Interviewer: The target is an integron-associated effector binding protein domain-containing protein from Bacillota: MYKTIPGGKYAVFTHTGSLKSLPLTYQYIWGTWSLTTQEKLDGREDFELYDERFLGFYHPDSQTDIYIPVQ

The starting nanobody, numbered sequentially rather than by an antibody scheme, is: QLQLVESGGGLVQAGGSLRLSCTASGRALMLGWFRQGPGKEREFVASIVWLDGTTYYADSVKGRFTISRDNAKNTLYLQMNSLKSEDTAVYYCAKLNLIRRRGRLYPTEELAVWGKGTRVTVSS

Folding the sequences together gives this model.
Amino acid sequence: MYKTIPGGKYAVFTHTGSLKSLPLTYQYIWGTWSLTTQEKLDGREDFELYDERFLGFYHPDSQTDIYIPVQ
Amino acid sequence: QLQLVESGGGLVQAGGSLRLSCTASGRALMLGWFRQGPGKEREFVASIVWLDGTTYYADSVKGRFTISRDNAKNTLYLQMNSLKSEDTAVYYCAKLNLIRRRGRLYPTEELAVWGKGTRVTVSS
Repeated sequence: MYKTIPGGKYAVFTHTGSLKSLPLTYQYIWGTWSLTTQEKLDGREDFELYDERFLGFYHPDSQTDIYIPVQ
Repeated sequence: QLQLVESGGGLVQAGGSLRLSCTASGRALMLGWFRQGPGKEREFVASIVWLDGTTYYADSVKGRFTISRDNAKNTLYLQMNSLKSEDTAVYYCAKLNLIRRRGRLYPTEELAVWGKGTRVTVSS
């Protein structure tokens, strides 16, 4: 998914479940998506967004978004 | 989508008290109060993390204002005591999010939702 917010364009990846498994989502982003994407990465910082879909560190239905800056 | 409706503003004498309310139409991770005085930039007043009840206050209101919530009514409150003329402002309810960047968590106004505001006037 892609979103544009103040500061530019981002590829957005939703992590579902416990944050203990968050490294698996990052493994997909950097181990698969980054190698196969047509998007051009830039030097802006990536970040995680926590909103009302976050239900706690261990909650199996909790959702957290990872924003990866792209041009 | 999310709607925030503030109420409780009015005219009050210095030293007095007023309670603001904000009813939310949906879920938020964090709700808070901001205010904008005449000729000033909007500034943070107080916020509460909905999940665990953790509260934050601006130094200018600490000890005088109390933020609270009613989960059943999905309603945020701001109890304002010992009011001063410098508290005169339009008070806005806001939905805030949290960002983690380089291992640090902090609130953000990114993708925030704002109410229309309620006016508070403190007379001398």

Designer: All structures and binding changes here are computed, not measured.

Interviewer: Would L29→Q/R100→K count as an affinity-maturing change?

Designer: No, predicted affinity erodes sharply. In the starting binder, L29 rests against target Y50 and D51, while R100 holds target E48 through a salt bridge and a hydrogen bond between backbones. The variant has no reliable modelled placement, although lysine keeps the positive charge, and the two mutations' effects cannot be separated.

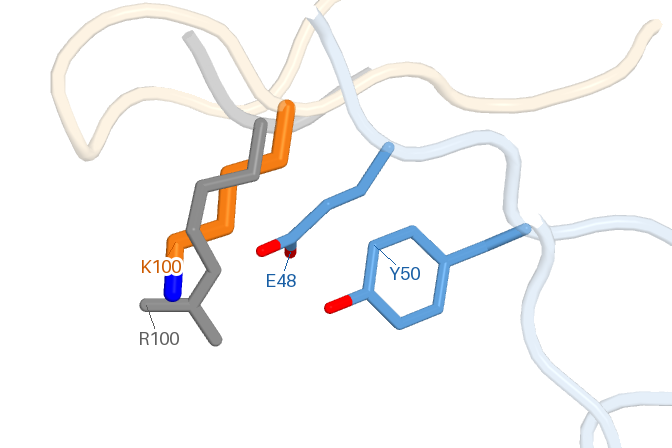
R100→K is shown near target E48 and Y50, with the old side chain gray, the new one orange and target residues blue. Dashes in these pictures mark polar contacts in a single prediction; only those that persist from model to model count as bonds in the text.

Interviewer: Does L29→F/L111→Y retain, exceed or fall short of the starting design's binding?

Designer: It is predicted to fall short. Both binder leucines become larger aromatics, one beside target Y50 and D51, the other where it only grazes target L49 and Y67. Crowding is possible, but the variant's structure is too uncertain to show it.

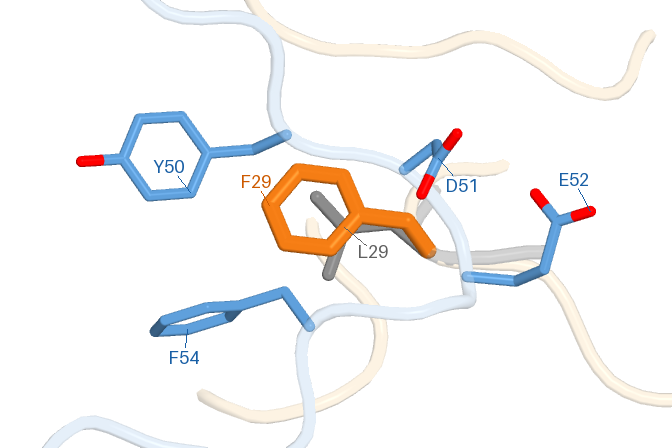
L29→F is shown with target Y50, D51, E52 and F54.

Interviewer: Can I order R100→Y without worrying about losing binding?

Designer: No, binding is expected to drop. Tyrosine cannot replace arginine's salt bridge to target E48. That is a reasonable explanation, though no dependable model of the new complex supports it.

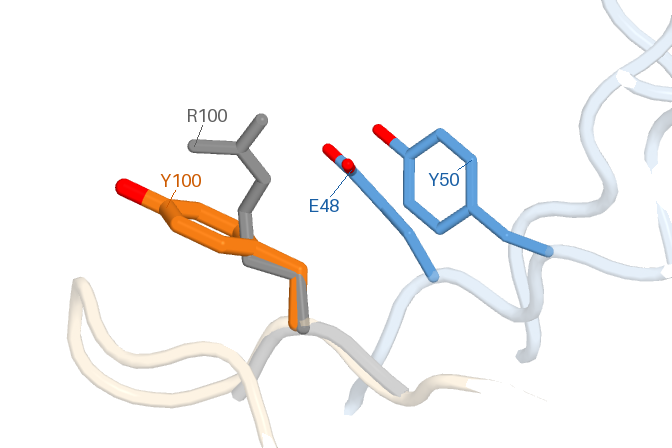
R100→Y appears beside target E48 and Y50.

Interviewer: Would E110→D outcompete the starting design?

Designer: Plausibly not; they are predicted to be evenly matched. Binder E110 only brushes target I5, and the shorter aspartate makes no lasting contact, so little seems at stake. Elsewhere, binder L51 gains contact with target F54. The start remains the working design.

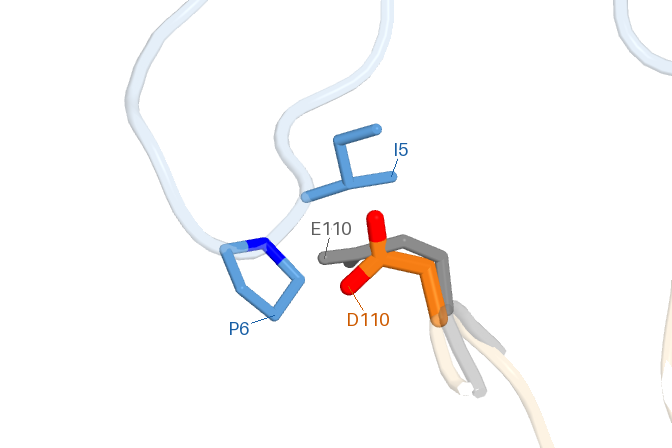
E110→D is shown near target I5 and P6.

Interviewer: Does K95→Y/R100→H mature affinity?

Designer: No, computed affinity falls steeply. Binder K95 and R100 pair with target E52 and E48, respectively. Tyrosine is neutral and histidine mostly so, which probably sacrifices both salt bridges, though the variant cannot be placed with confidence.

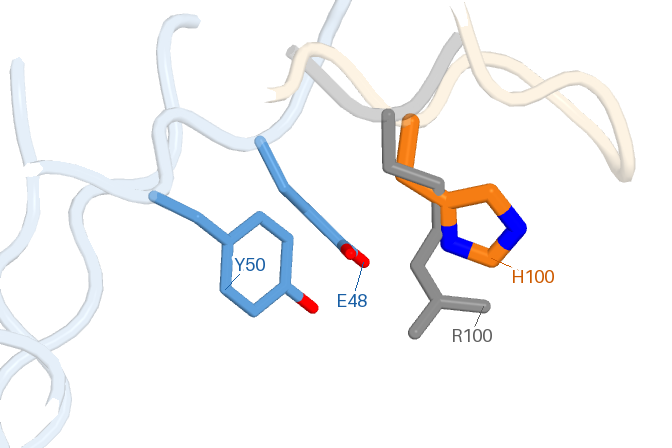
R100→H is drawn with target E48 and Y50.

Interviewer: Does L98→S/R100→F match, beat or trail the working design?

Designer: It trails far behind in predicted binding. Binder L98 and R100 hydrogen-bond to target Y50 and E48, backbone to backbone, like neighbouring strands. Serine may support that shape less well, and phenylalanine removes a charge, but no trustworthy bound structure emerges to check either idea.

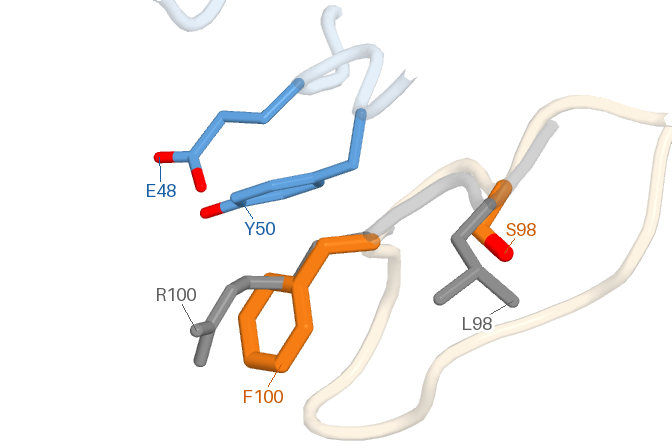
L98→S/R100→F appears alongside target E48 and Y50.

Interviewer: Is L98→F/R102→Y safe to order without losing binding?

Designer: No, the prediction is weaker binding. Binder L98 bonds to the backbone of target Y50, and R102 forms a salt bridge with target E45. Phenylalanine could in principle keep the backbone bond, whereas tyrosine cannot keep the bridge. With the new arrangement uncertain, neither mutation can be singled out.

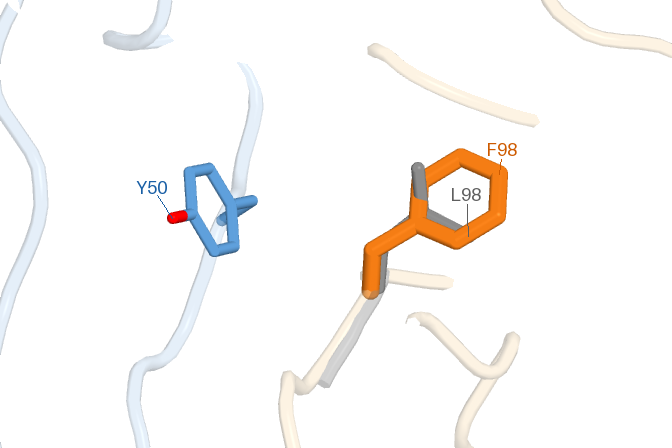
L98→F is shown beside target Y50.

Interviewer: Would L29→Y alone outcompete the working design?

Designer: No, it is predicted to lose by a wide margin. Leucine's fit against target Y50 and D51 gives way to a complex with no convincing arrangement. Since this mutation stands alone, I infer that the spot suits a compact aliphatic side chain better than tyrosine's bulky ring.

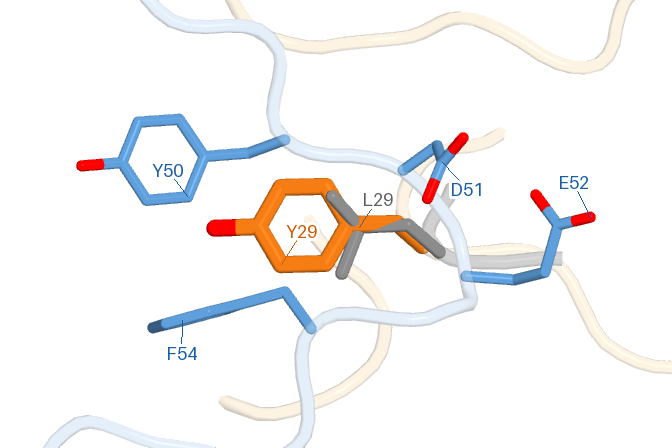
L29→Y is drawn among target Y50, D51, E52 and F54.

Interviewer: Would you consider L51→W/N97→Y affinity-maturing?

Designer: No, it erodes modelled affinity. Binder L51 skims target L55 and G56, while binder N97 lies against target L49 and D51. Both replacements add bulk that may be hard to accommodate, but their contacts cannot be reliably assigned.

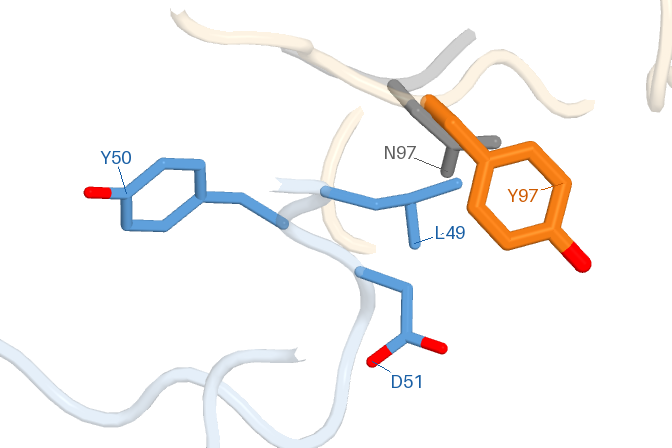
N97→Y appears with target L49, Y50 and D51.

Interviewer: Does L105→F/E110→S retain, exceed or fall short of the working design's binding?

Designer: It is predicted to exceed it. Binder F105 keeps leucine's contact with target Y50, now between two aromatic residues. Where glutamate hardly reaches target I5, S110 nestles against it and hydrogen-bonds to its backbone. Binder L51 also meets target F54. Either mutation could be responsible, and both enter the working design.

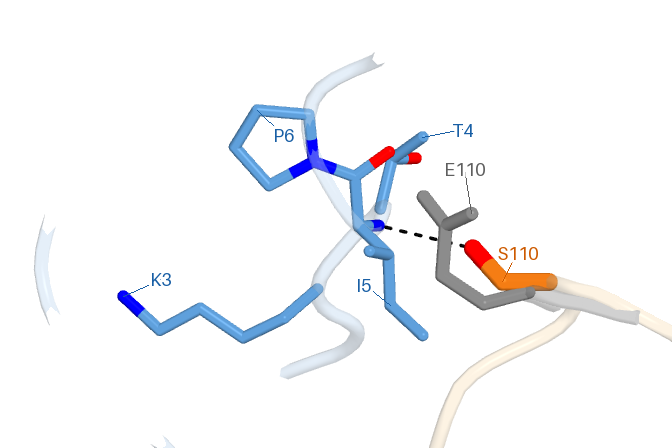
E110→S is shown with target K3, T4, I5 and P6.

Interviewer: Can I add L111→N without worrying about binding?

Designer: Yes, binding is expected to improve. Leucine has only glancing contact with target L49 and Y67, and asparagine has no persistent contact at all. Binder S110 even loses its hydrogen bond and close packing with target I5. The contacts do not explain the gain, but N111 is carried forward.

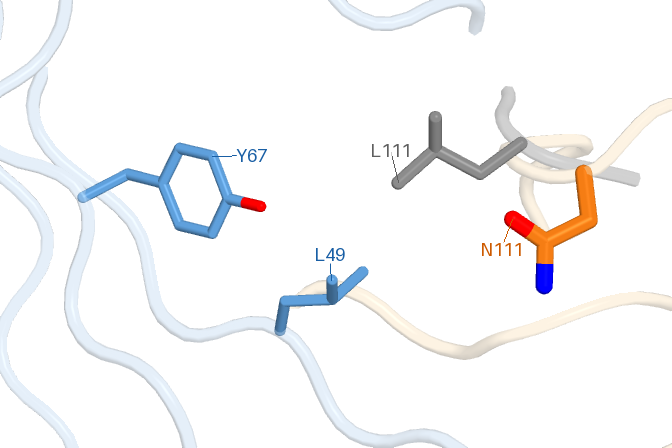
L111→N is drawn near target L49 and Y67.

Interviewer: Would L29→Y/R102→N win the target from this updated working design?

Designer: No, it is expected to lose heavily. Binder Y29 reaches target E52 and F54 as well as Y50 and D51, while binder L51 loses target F54. At 102, the salt bridge to target E45 becomes a hydrogen bond. Tyrosine's earlier result makes it a suspect, even though it touches more of the target.

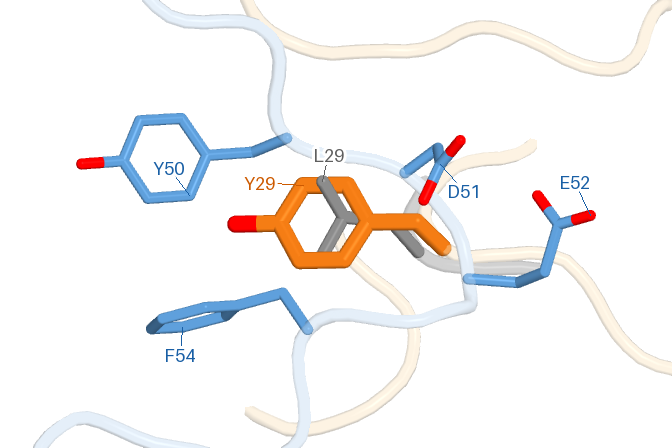
L29→Y appears beside target Y50, D51, E52 and F54.

Interviewer: Is I99→F/P107→S an affinity-maturing change?

Designer: No, predicted affinity is much lower. Binder F99 keeps target I5 and F47 and adds K3. S107 keeps proline's backbone bond to target K3 and adds one to M1, but gives up the packing against Y2. Binder T108 also loses its bond to the backbone of target K3. Proline's rigidity may organise this stretch, or the larger F99 may disturb it.

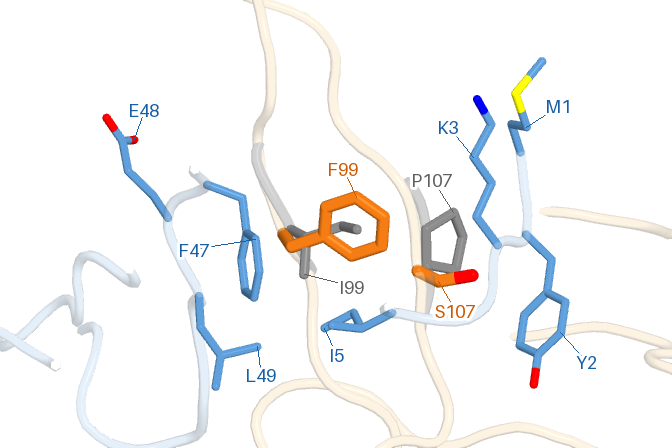
I99→F/P107→S is shown with target M1, Y2, K3, I5 and F47.

Interviewer: Does W50→M/S110→I match, beat or trail the working design?

Designer: It beats it in predicted binding. Binder position 50 has no stable target contact before or after. S110 only grazes target I5, whereas I110 packs against I5, F47 and L49, a hydrophobic patch well suited to isoleucine. Binder R100 gains target Y50, although binder F34 and F44 lose target Y2, and binder I99 loses target I5. Covering the patch plausibly helps, but M50 may contribute too. Both mutations are kept.

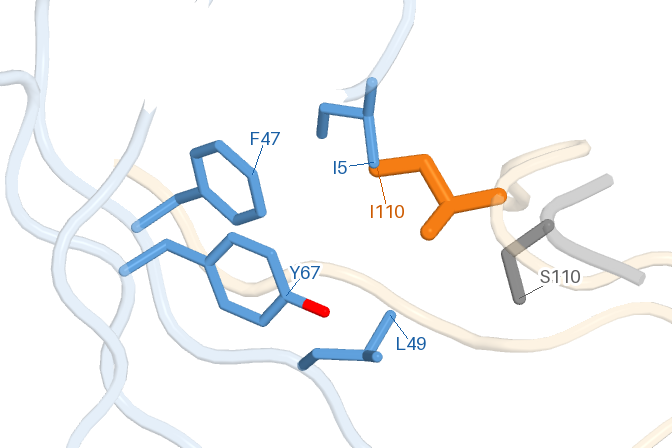
S110→I is drawn with target I5, F47, L49 and Y67.

Interviewer: Can I order L29→I/R102→S and expect to keep binding?

Designer: Yes, predicted binding holds steady. Binder I29 preserves the contacts with target Y50 and D51 and adds F54, consistent with a leucine-sized aliphatic fitting here. S102 hydrogen-bonds to target E45 in place of the salt bridge. With no clear gain, the working design stays unchanged.

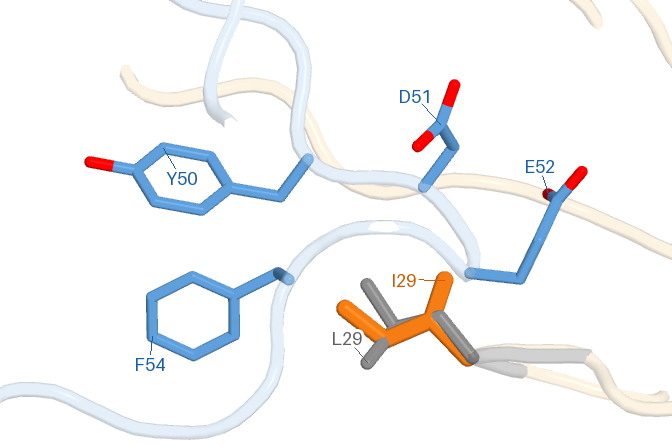
L29→I appears among target Y50, D51, E52 and F54.

Interviewer: Would R27→E/N97→H outcompete the working design?

Designer: No, it is predicted to lose badly. Binder R27 lies against target E52 and hydrogen-bonds to the backbones of E52 and F54. Glutamate loses those bonds and scarcely reaches E52, whose like charge may repel it. Binder H97 contacts target D51 just as asparagine does. The visible loss is at 27, although the pair does not isolate it.

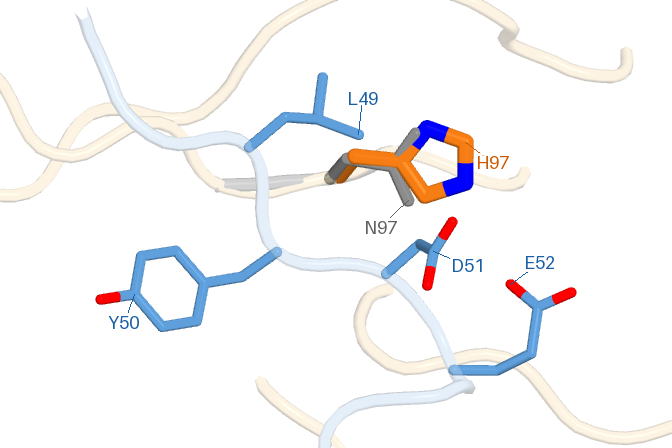
N97→H is shown near target L49, Y50, D51 and E52.

Interviewer: Would L29→F/L98→T mature affinity?

Designer: No, computed affinity erodes severely. Binder F29 still meets target Y50 and D51, and T98 keeps the backbone bond to Y50. Binder R27, however, loses its bond to the backbone of target F54. The ring may nudge that loop, but such a small contact change hardly explains so large a drop.

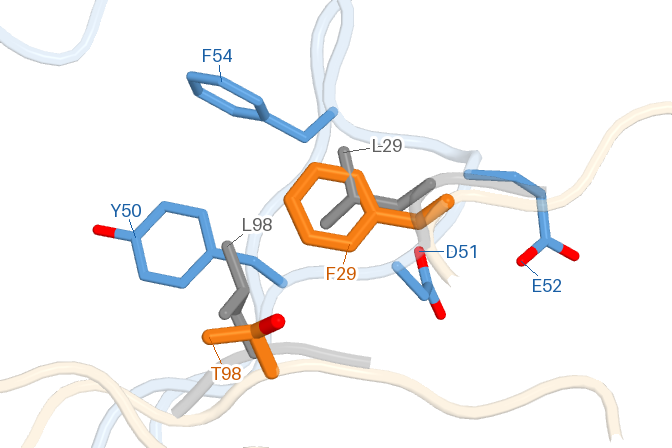
L29→F/L98→T is drawn with target Y50, D51, E52 and F54.

Interviewer: Does R102→S alone retain, exceed or fall short of the working design's binding?

Designer: It is predicted to retain it. Serine trades the salt bridge and packing with target E45 for a hydrogen bond, and binder R100 loses contact with target Y50. The charge at 102 seems dispensable, perhaps because binder R101 also pairs with E45. The working design keeps arginine.

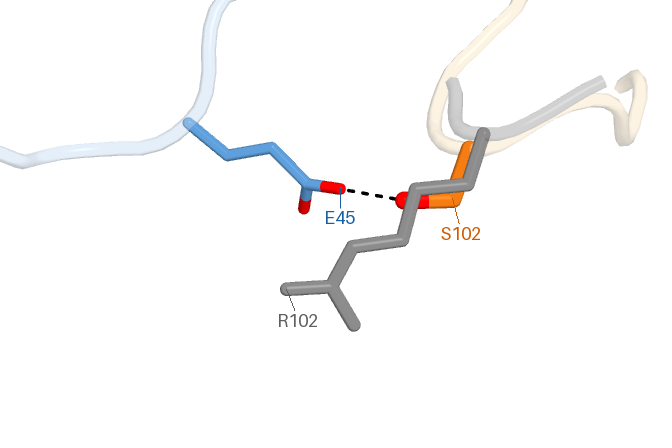
R102→S appears beside target E45.

Interviewer: Can I order R27→V/L29→Y without risking binding?

Designer: No, binding is expected to drop. Valine cannot make arginine's hydrogen bonds to target E52 and F54, and only brushes E52. Binder Y29 adds contacts with those same residues, while binder R100 loses target Y50. Both the missing bonds and the bulky ring could contribute.

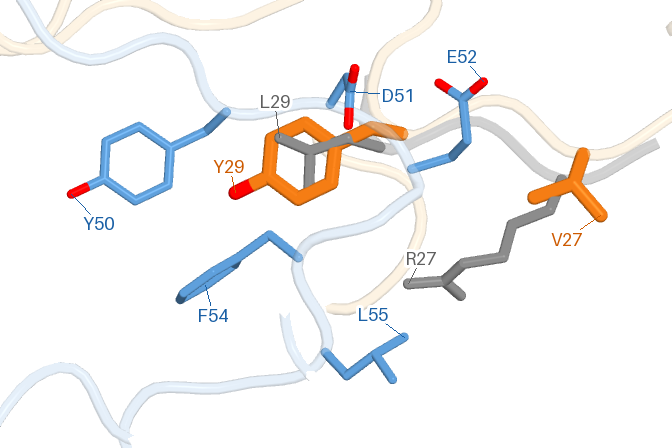
R27→V/L29→Y is shown with target Y50, D51, E52, F54 and L55.

Interviewer: Which design ranks best overall?

Designer: The one carrying W50→M/L105→F/E110→I/L111→N relative to the start, with far better predicted binding and a confidently modelled interface: QLQLVESGGGLVQAGGSLRLSCTASGRALMLGWFRQGPGKEREFVASIVMLDGTTYYADSVKGRFTISRDNAKNTLYLQMNSLKSEDTAVYYCAKLNLIRRRGRFYPTEINAVWGKGTRVTVSS

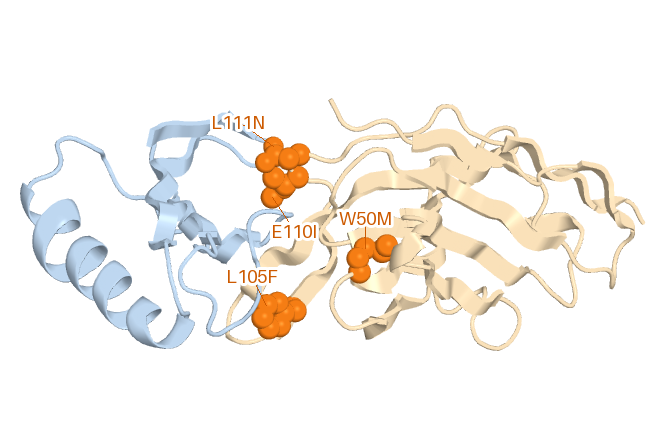
The final complex shows the target in pale blue and the binder in pale orange, with side chains that differ from the start as orange spheres.

Interviewer: What does this target want from a binder?

Designer: The predictions favor backbone pairing of binder L98 and R100 with target Y50 and E48, surrounded by positive side chains facing the target's acids. Binder K95 pairs with target E52, R100 with target E48, and R101 with target E45, while binder R27 bonds to the target backbone at E52 and F54. Position 102 accepts serine as well as arginine.

They also favor hydrophobic side chains of suitable size: leucine or isoleucine at binder 29 and, in the best combination, F105 against target Y50, I99 against target F47, and I110 across target I5, F47 and L49. Asparagine is preferred to leucine at binder 111, for reasons the contacts leave open.

The clearest thing to avoid is tyrosine at binder 29 or 100. Paired mutations also argue, less directly, against phenylalanine at 29, removing the charge at 27 or 95, and disturbing binder N97, L98, I99 or P107.